User: The target is a flavin reductase like domain-containing protein from Alphaproteobacteria.

Target sequence: MAAALAHPVPPSPPMAPKPDLFRQGMRRLAGACTIITSVAPGQGREGWAGLTATAVASVTAEPARLLVCINRSTWAHNIISQSRILGVNILGGDALPLAKRFAGGVPPEEKFGEGNWLTATSGAPLLGSALASFDCLVSESIEASTHDIFICDVLGVLLREPGGDPLIYFDGAFLPERPIP

Starting binder: MFKYRVLAYPPNSTKLVEFEVTFYRPGDEDGKGEGSGPWQWRVNDESVLKNAFVREIIAELAELFA

In silico complex, binder last:
């Protein structure tokens, strides 16, 4: 057993970095674009919700778990909090228009008018054209100020082969679109 | 051609299904040629087609190629 040297936890700094500098730093972290989807409890397509996001991470493979971070102010957050289900749809480079659509480019009722959406076992919409899609159940929610972290169990996977190039968000911009081979 | 590997629990089932469905055009059945004409599909295990949930997934995926 390696015992850590114990020392007092320093107090929270009286001043955090300015939000603009923090955001500038985070823009250096390239992110794979996804669309996070869900559905209102007890509803079908009329209750679908979704948003474009990059804050997705694998947690463990056995059991299969992932997490997503979602702004508490979004409609999708409201729906996920109620239904406790979500889909994670990893986007290819050909999906830039769809990514913009789900980032606020259209009214909510029009979001799913583009894209080919399957209904997953949970009820969440999954994108058939995604590089991969995961059907997920939220097992834990952690409040982190403006966002919640949803830790999820994965109950289904769609994997497209060949996948193609990912759609990447870097430094405030989407990296170049590429046709799927 | 495009192949989908699918792992899912059908609704109201504790039994996992796993299958592959491949979409192709005539002439490109093995991924090595040029294909033309309407998209077709095949599964790696035809017994999965007895499951209505599997058929629904395939039908929804097929809309990508309509």
């Amino acid at each position: 057993m390696a015992a850590a040297l114990a020392h007092p936890v320093p107090p929270s700094p009286p001043m955090a970095p300015k939000p603009d500098l923090f955001r500038q730093g985070m823009r250096r972290l390239a992110g794979a674009c996804t669309i996070i989807t869900s559905v209102a409890p007890g509803q079908g397509r009329e209750g679908w919700a979704g948003l474009t996001a990059t804050a997705v991470a694998s947690v463990t493979a056995e059991p299969a778990r992932l997490l997503v971070c979602i702004n508490r102010s979004t409609w999708a957050h409201n729906i996920i909090s109620q239904s406790r289900i979500l889909g994670v749809n990893i986007l290819g480079g050909d999906a830039l228009p769809l990514a913009k659509r789900f980032a606020g480019g259209v009214p909510p009722e029009e979001k799913f008018g583009e894209g080919n959406w399957l209904t997953a076992t949970s009820g969440a919409p999954l994108l058939g054209s995604a590089l991969a899609s995961f059907d997920c159940l939220v097992s834990e929610s952690i409040e982190a100020s403006t966002h919640d972290i949803f830790i999820c169990d994965v109950l289904g996977v769609l994997l497209r082969e060949p996948g193609g190039d990912p759609l990447i968000y870097f430094d405030g911009a989407f990296l170049p679109e590429r046709p799927i081979p | 051609m495009f192949k989908y590997r699918v792992l899912a629990y059908p609704p109201n089932s504790t039994k996992l299904v796993e299958f592959e469905v491949t979409f192709y055009r005539p002439g490109d059945e093995d991924g090595k040629g040029e294909g033309s004409g309407p998209w077709q599909w095949r599964v790696n295990d035809e017994s999965v087609l007895k499951n209505a949930f599997v058929r629904e997934i395939i039908a929804e995926l097929a809309e990508l190629f309509a």

All structures and binding changes here are computed predictions, not measurements.

For binding to the target, is the binder's E56R variant an upgrade or a downgrade?

Model: A large predicted upgrade, so it becomes the reference, the design that later edits build on. E56, in the binder's second helix, has no stable target contact. R56 hydrogen-bonds to the target's T119 side chain and the backbone of T119 and A120, probably helped by its long reach. Binder F53 also settles against A120.

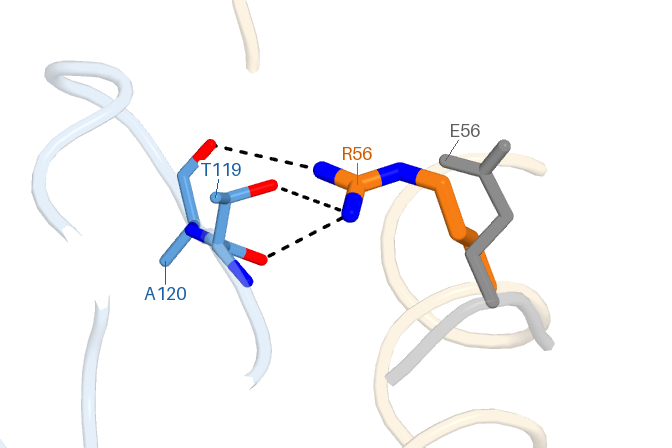
E56R near target T119 and A120, with the old side chain gray, the new one orange and target residues blue. Only one of the repeated predictions is pictured each time, with dashes for its possible hydrogen bonds; the text goes by what most predictions agree on, which may be fewer bonds.

User: Would E60N help or hurt the interaction?

Model: It is predicted to hurt, so E60 stays. Both residues rest against target L118, but asparagine loses the hydrogen bond to the target's T119 backbone, perhaps because it is too short. New bonds to target N116 apparently do not compensate.

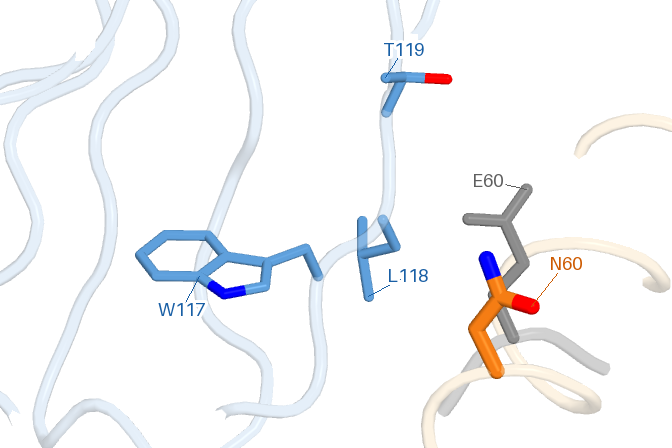
E60N beside target W117, L118 and T119.

User: Does L64E leave the target bound more firmly than the reference does?

Model: Yes, more firmly in the prediction, and the edit is kept. Like leucine, this helix glutamate lies against target N116 and S129, so its own contacts do not explain the gain. Nearby, the binder's E60 backbone gains a hydrogen bond to N116.

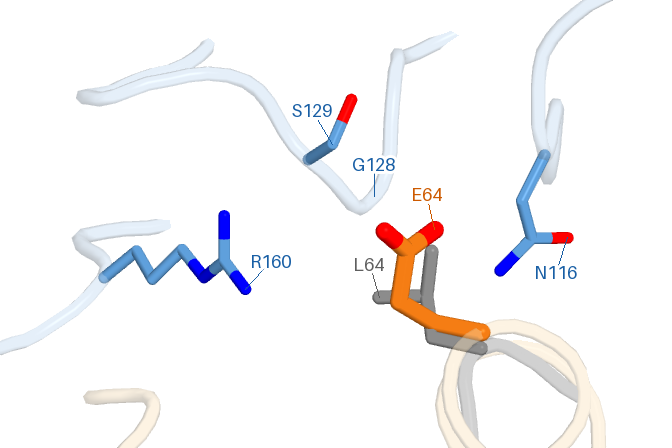
L64E with target N116, G128, S129 and R160.

User: How should the F65D variant rank against the reference?

Model: Below it in predicted binding, so F65 stays. F65 has no lasting target contact, and aspartate only grazes target N116. Binder E60 loses its bond to N116, and binder F2 and E64 lose contact with target P162 and S129, respectively, suggesting an indirect effect on the fit.

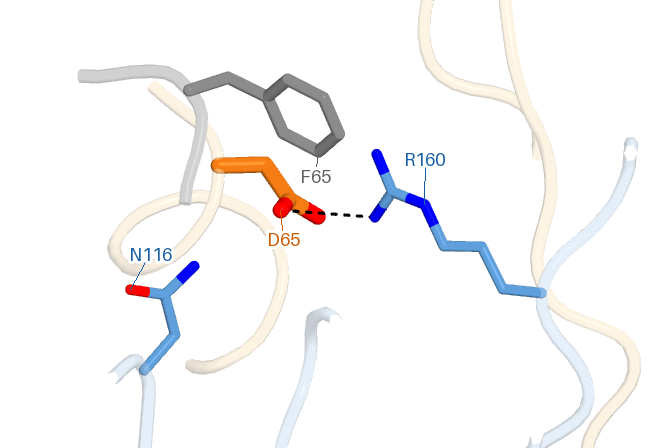
F65D near target N116 and R160.

User: Describe how the E63D variant binds compared with the reference.

Model: It is predicted to bind about as well, and is not adopted. Either acidic side chain only brushes target N116.

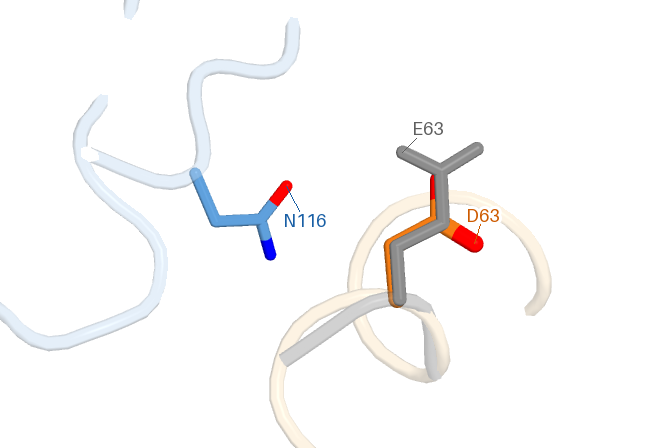
E63D beside target N116.

User: Is L61S an upgrade or a downgrade?

Model: A large predicted downgrade, so L61 remains. Leucine sits against target L118, whereas serine loses that contact and offers only a backbone hydrogen bond to target N116. It is probably too small and polar for this hydrophobic spot.

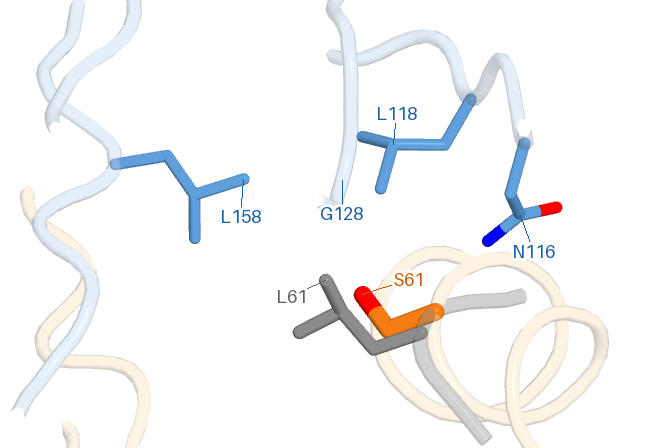
L61S among target N116, L118, G128 and L158.

User: Would V6E help or hurt?

Model: It hurts predicted binding badly and is dropped. V6, in the binder's first strand, rests on target L158. The variant cannot be placed reliably, so its contacts are unknown, but a charge likely suits that hydrophobic neighbor poorly.

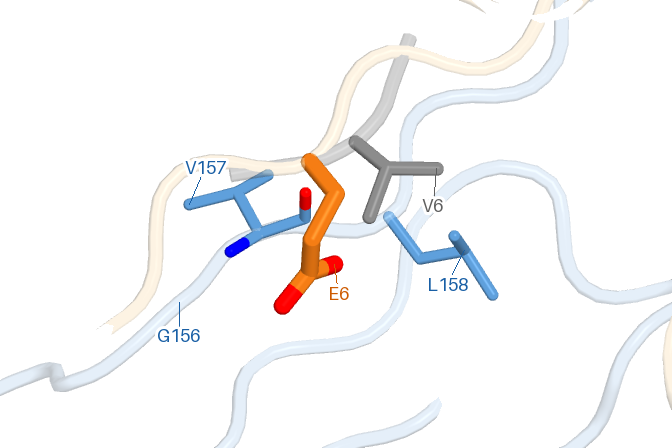
V6E with target G156, V157 and L158.

User: Do R56P, E60I and E64Q together hold the target more firmly?

Model: No, far less firmly by prediction, and none is kept. In the reference, these positions engage target N116, L118, T119 and S129; the variant has no dependable bound arrangement. Proline may disturb the helix, and isoleucine's side chain cannot hydrogen-bond, but no single edit can be blamed.

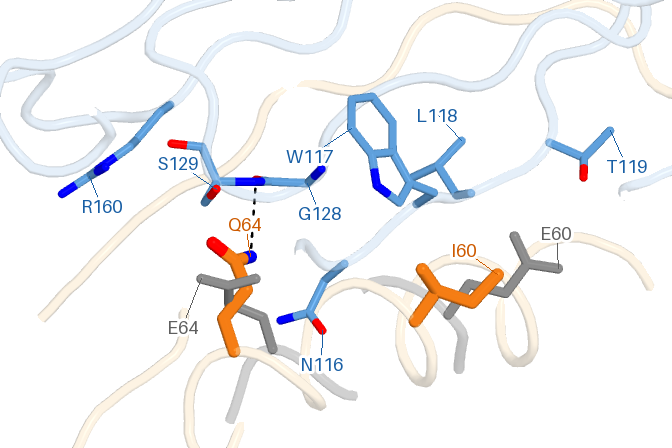
E64Q and E60I near target N116, L118, T119, S129 and R160.

User: Where does E60T rank against the reference?

Model: Far below it in predicted binding, so E60 stays. Threonine touches target N116 and L118 but loses glutamate's hydrogen bonds to N116 and the T119 backbone. Binder R56 also loses its bond to the T119 side chain. As with asparagine, reach seems to be lacking.

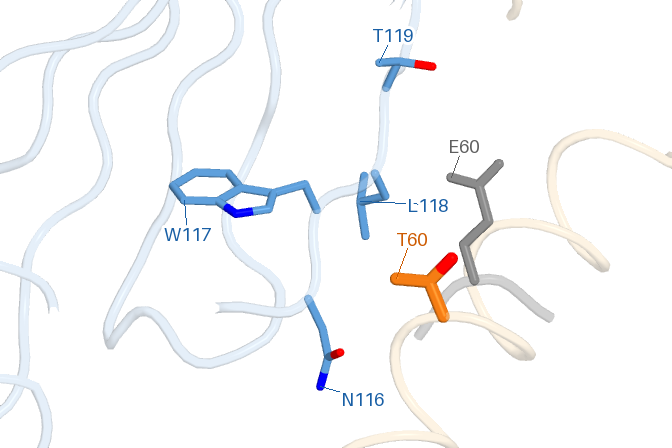
E60T beside target N116, W117, L118 and T119.

User: How does the A8E variant bind compared with the reference?

Model: Much more weakly in the prediction, so A8 is retained. Alanine lightly touches target T121, L155 and G156. Glutamate hydrogen-bonds to T121 but presses against G156 and the target's acidic D135, where repulsion and crowding may outweigh the new bond.

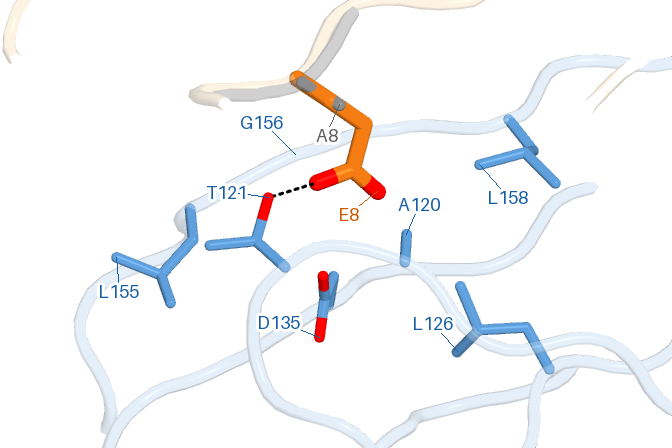
A8E among target T121, D135, L155 and G156.

User: Is L7Q an upgrade or a downgrade?

Model: A predicted upgrade, making it the new reference. Both residues pair with target V157 through a backbone-to-backbone hydrogen bond, so the contacts leave the improvement unexplained.

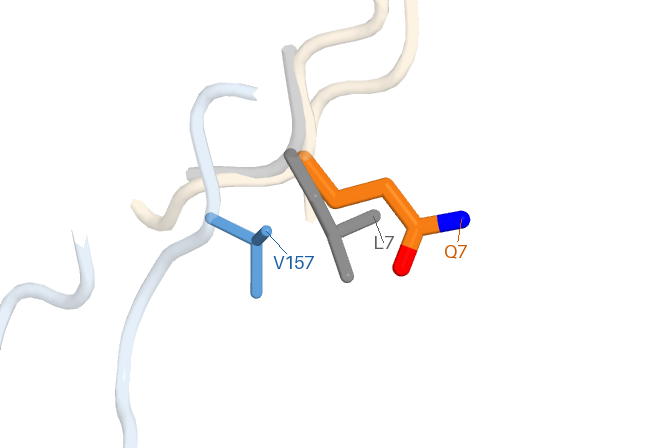
L7Q beside target V157.

User: Would K15E help or hurt?

Model: Neither, really: predicted binding is about the same, and K15 stays. This loop position makes no persistent target contact with either charge.

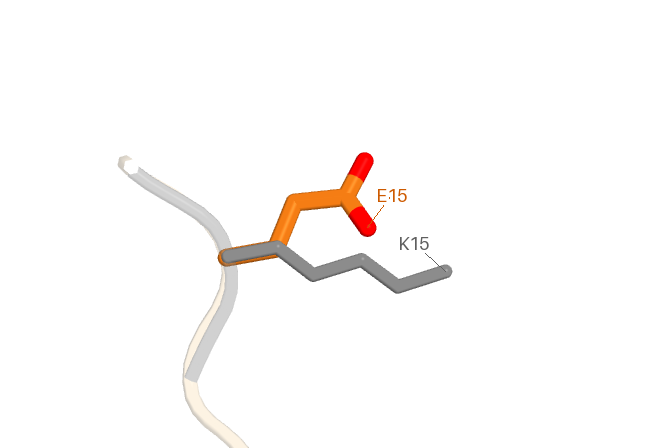
K15E, with no target residue close enough to draw.

User: Does Y4E leave the target more firmly bound?

Model: No, it is predicted to bind far less firmly, so Y4 stays. Tyrosine lies against target R160 and hydrogen-bonds to the target's G128 backbone. Glutamate loses the G128 bond, and binder K3 loses its salt bridge to target E161. Binder E4 and E64 both gain salt bridges to R160, but these apparently cannot replace the tyrosine's ring and hydroxyl.

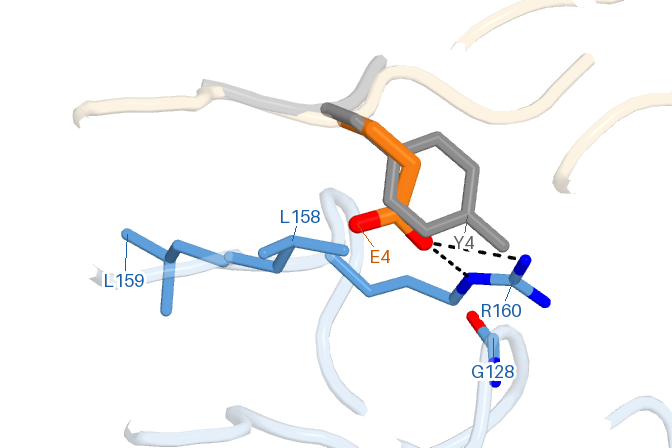
Y4E with target G128, L158, L159 and R160.

User: How should L61H be ranked?

Model: Far below the reference in computed binding, so it is discarded. Histidine keeps leucine's contact with target L118 and bonds to the target's G128 backbone, while binder Y4 loses its own bond there. The polar ring may be displacing a useful neighbor.

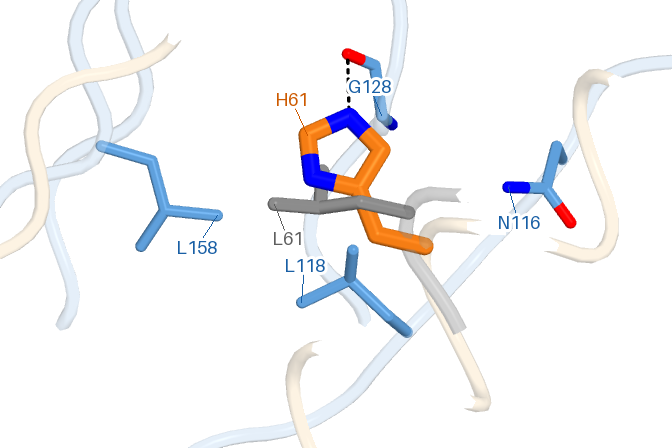
L61H among target N116, L118, G128 and L158.

User: Describe how A8K binds compared with the reference.

Model: It is expected to bind much more weakly, so A8 remains. Alanine's light contacts give way to a complex too uncertain to interpret. Since both glutamate and lysine fare badly here, limited room is a likelier cause than the sign of the charge.

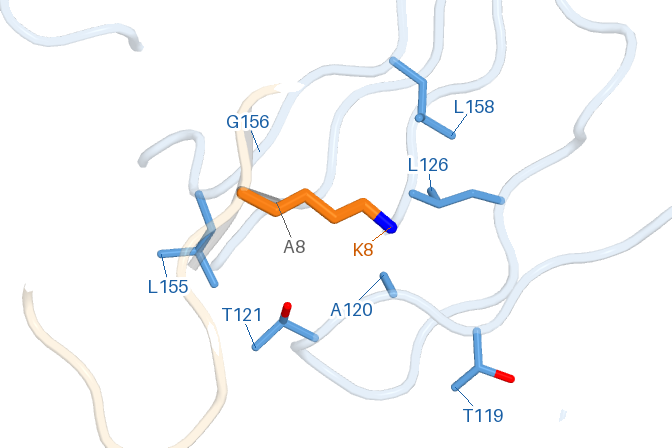
A8K near target T121, L126, L155 and G156.

User: Is the variant with Y9H, R56Y and E64Y an upgrade or a downgrade?

Model: A large predicted downgrade, and the reference stands. H9 keeps the backbone bond to target T121 but loses tyrosine's packing against target L155. Y56 still bonds to target T119, and Y64 still touches target N116 and S129, but binder E60 loses its T119 bond. The edits' individual effects cannot be separated.

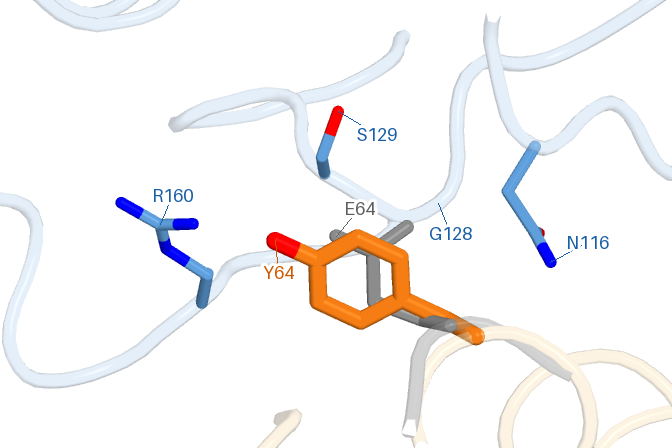
E64Y with target N116, G128, S129 and R160.

User: Would R5K, Q7H and L61F together help or hurt?

Model: They hurt greatly in the prediction, and none carries forward. K5 preserves the contacts with target L159 and E161, and H7 the pairing with target V157. F61 extends beyond target L118 to G128 and L158, while binder I57 loses contact with L118 and binder K3 loses its E161 salt bridge. Crowding by the ring is plausible, but this variant does not isolate it.

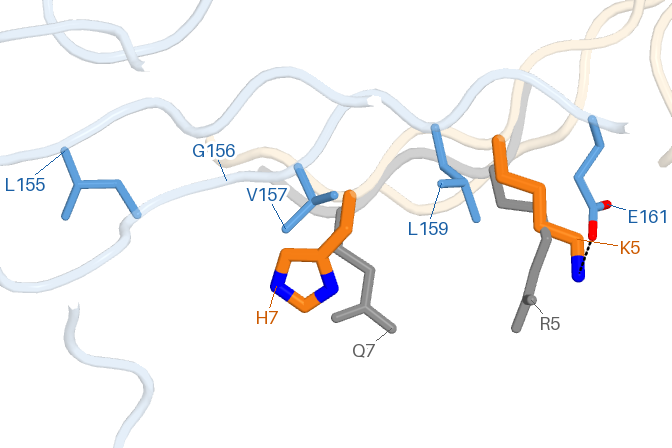
R5K and Q7H along target V157, L159 and E161.

User: Do F2V, Q7A and P10V together hold the target more firmly?

Model: Yes, more firmly by prediction, and all are kept. V2 touches target R160 but gives up phenylalanine's contact with target P162. A7 preserves the V157 pairing, and V10 grazes target T121, where proline has no stable contact. Binder Y4 gains a hydrogen bond and binder E64 a salt bridge to R160, which may explain the gain, though no edit can take sole credit.

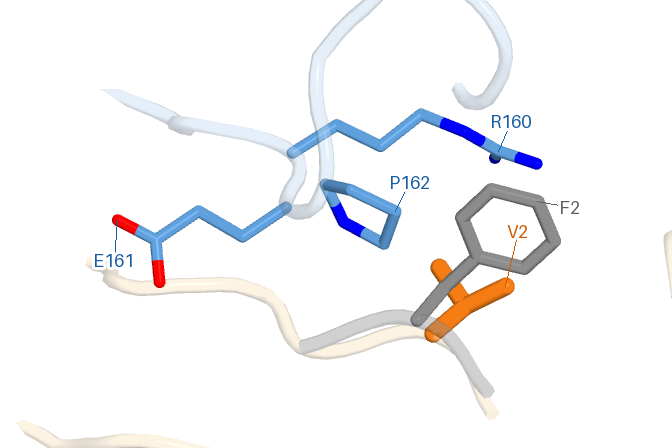
F2V beside target R160, E161 and P162.

User: Which design is best overall, and what does this target want?

Model: That last variant, which is predicted to bind far better than the start and differs from it by F2V, L7A, P10V, E56R and L64E.

Final binder: MVKYRVAAYVPNSTKLVEFEVTFYRPGDEDGKGEGSGPWQWRVNDESVLKNAFVRRIIAELAEEFA

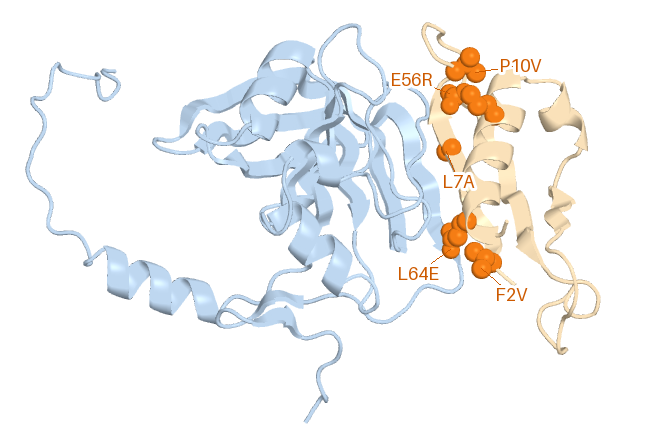
The final complex, with the target pale blue, the binder pale orange and side chains that differ from the start as orange spheres.

The predictions favor a binder strand whose backbone at positions 3, 5, 7 and 9 pairs with target E161, L159, V157 and L155. Along it, basic K3 and R5 meet target E161, tyrosine at 4 spans target G128 and R160, hydrophobic V6 and Y9 cover target L158 and L155, and position 8 stays small. Position 7 needs no large hydrophobic side chain.

On the binder's helix, they favor arginine at 56 and glutamate at 60 for hydrogen bonds to target T119, leucine at 61 against target L118, and glutamate at 64 near target N116 and R160. They disfavor charged side chains at 6 and 8, acidic replacements for Y4 or F65, shorter polar residues at 60, and serine or histidine at 61.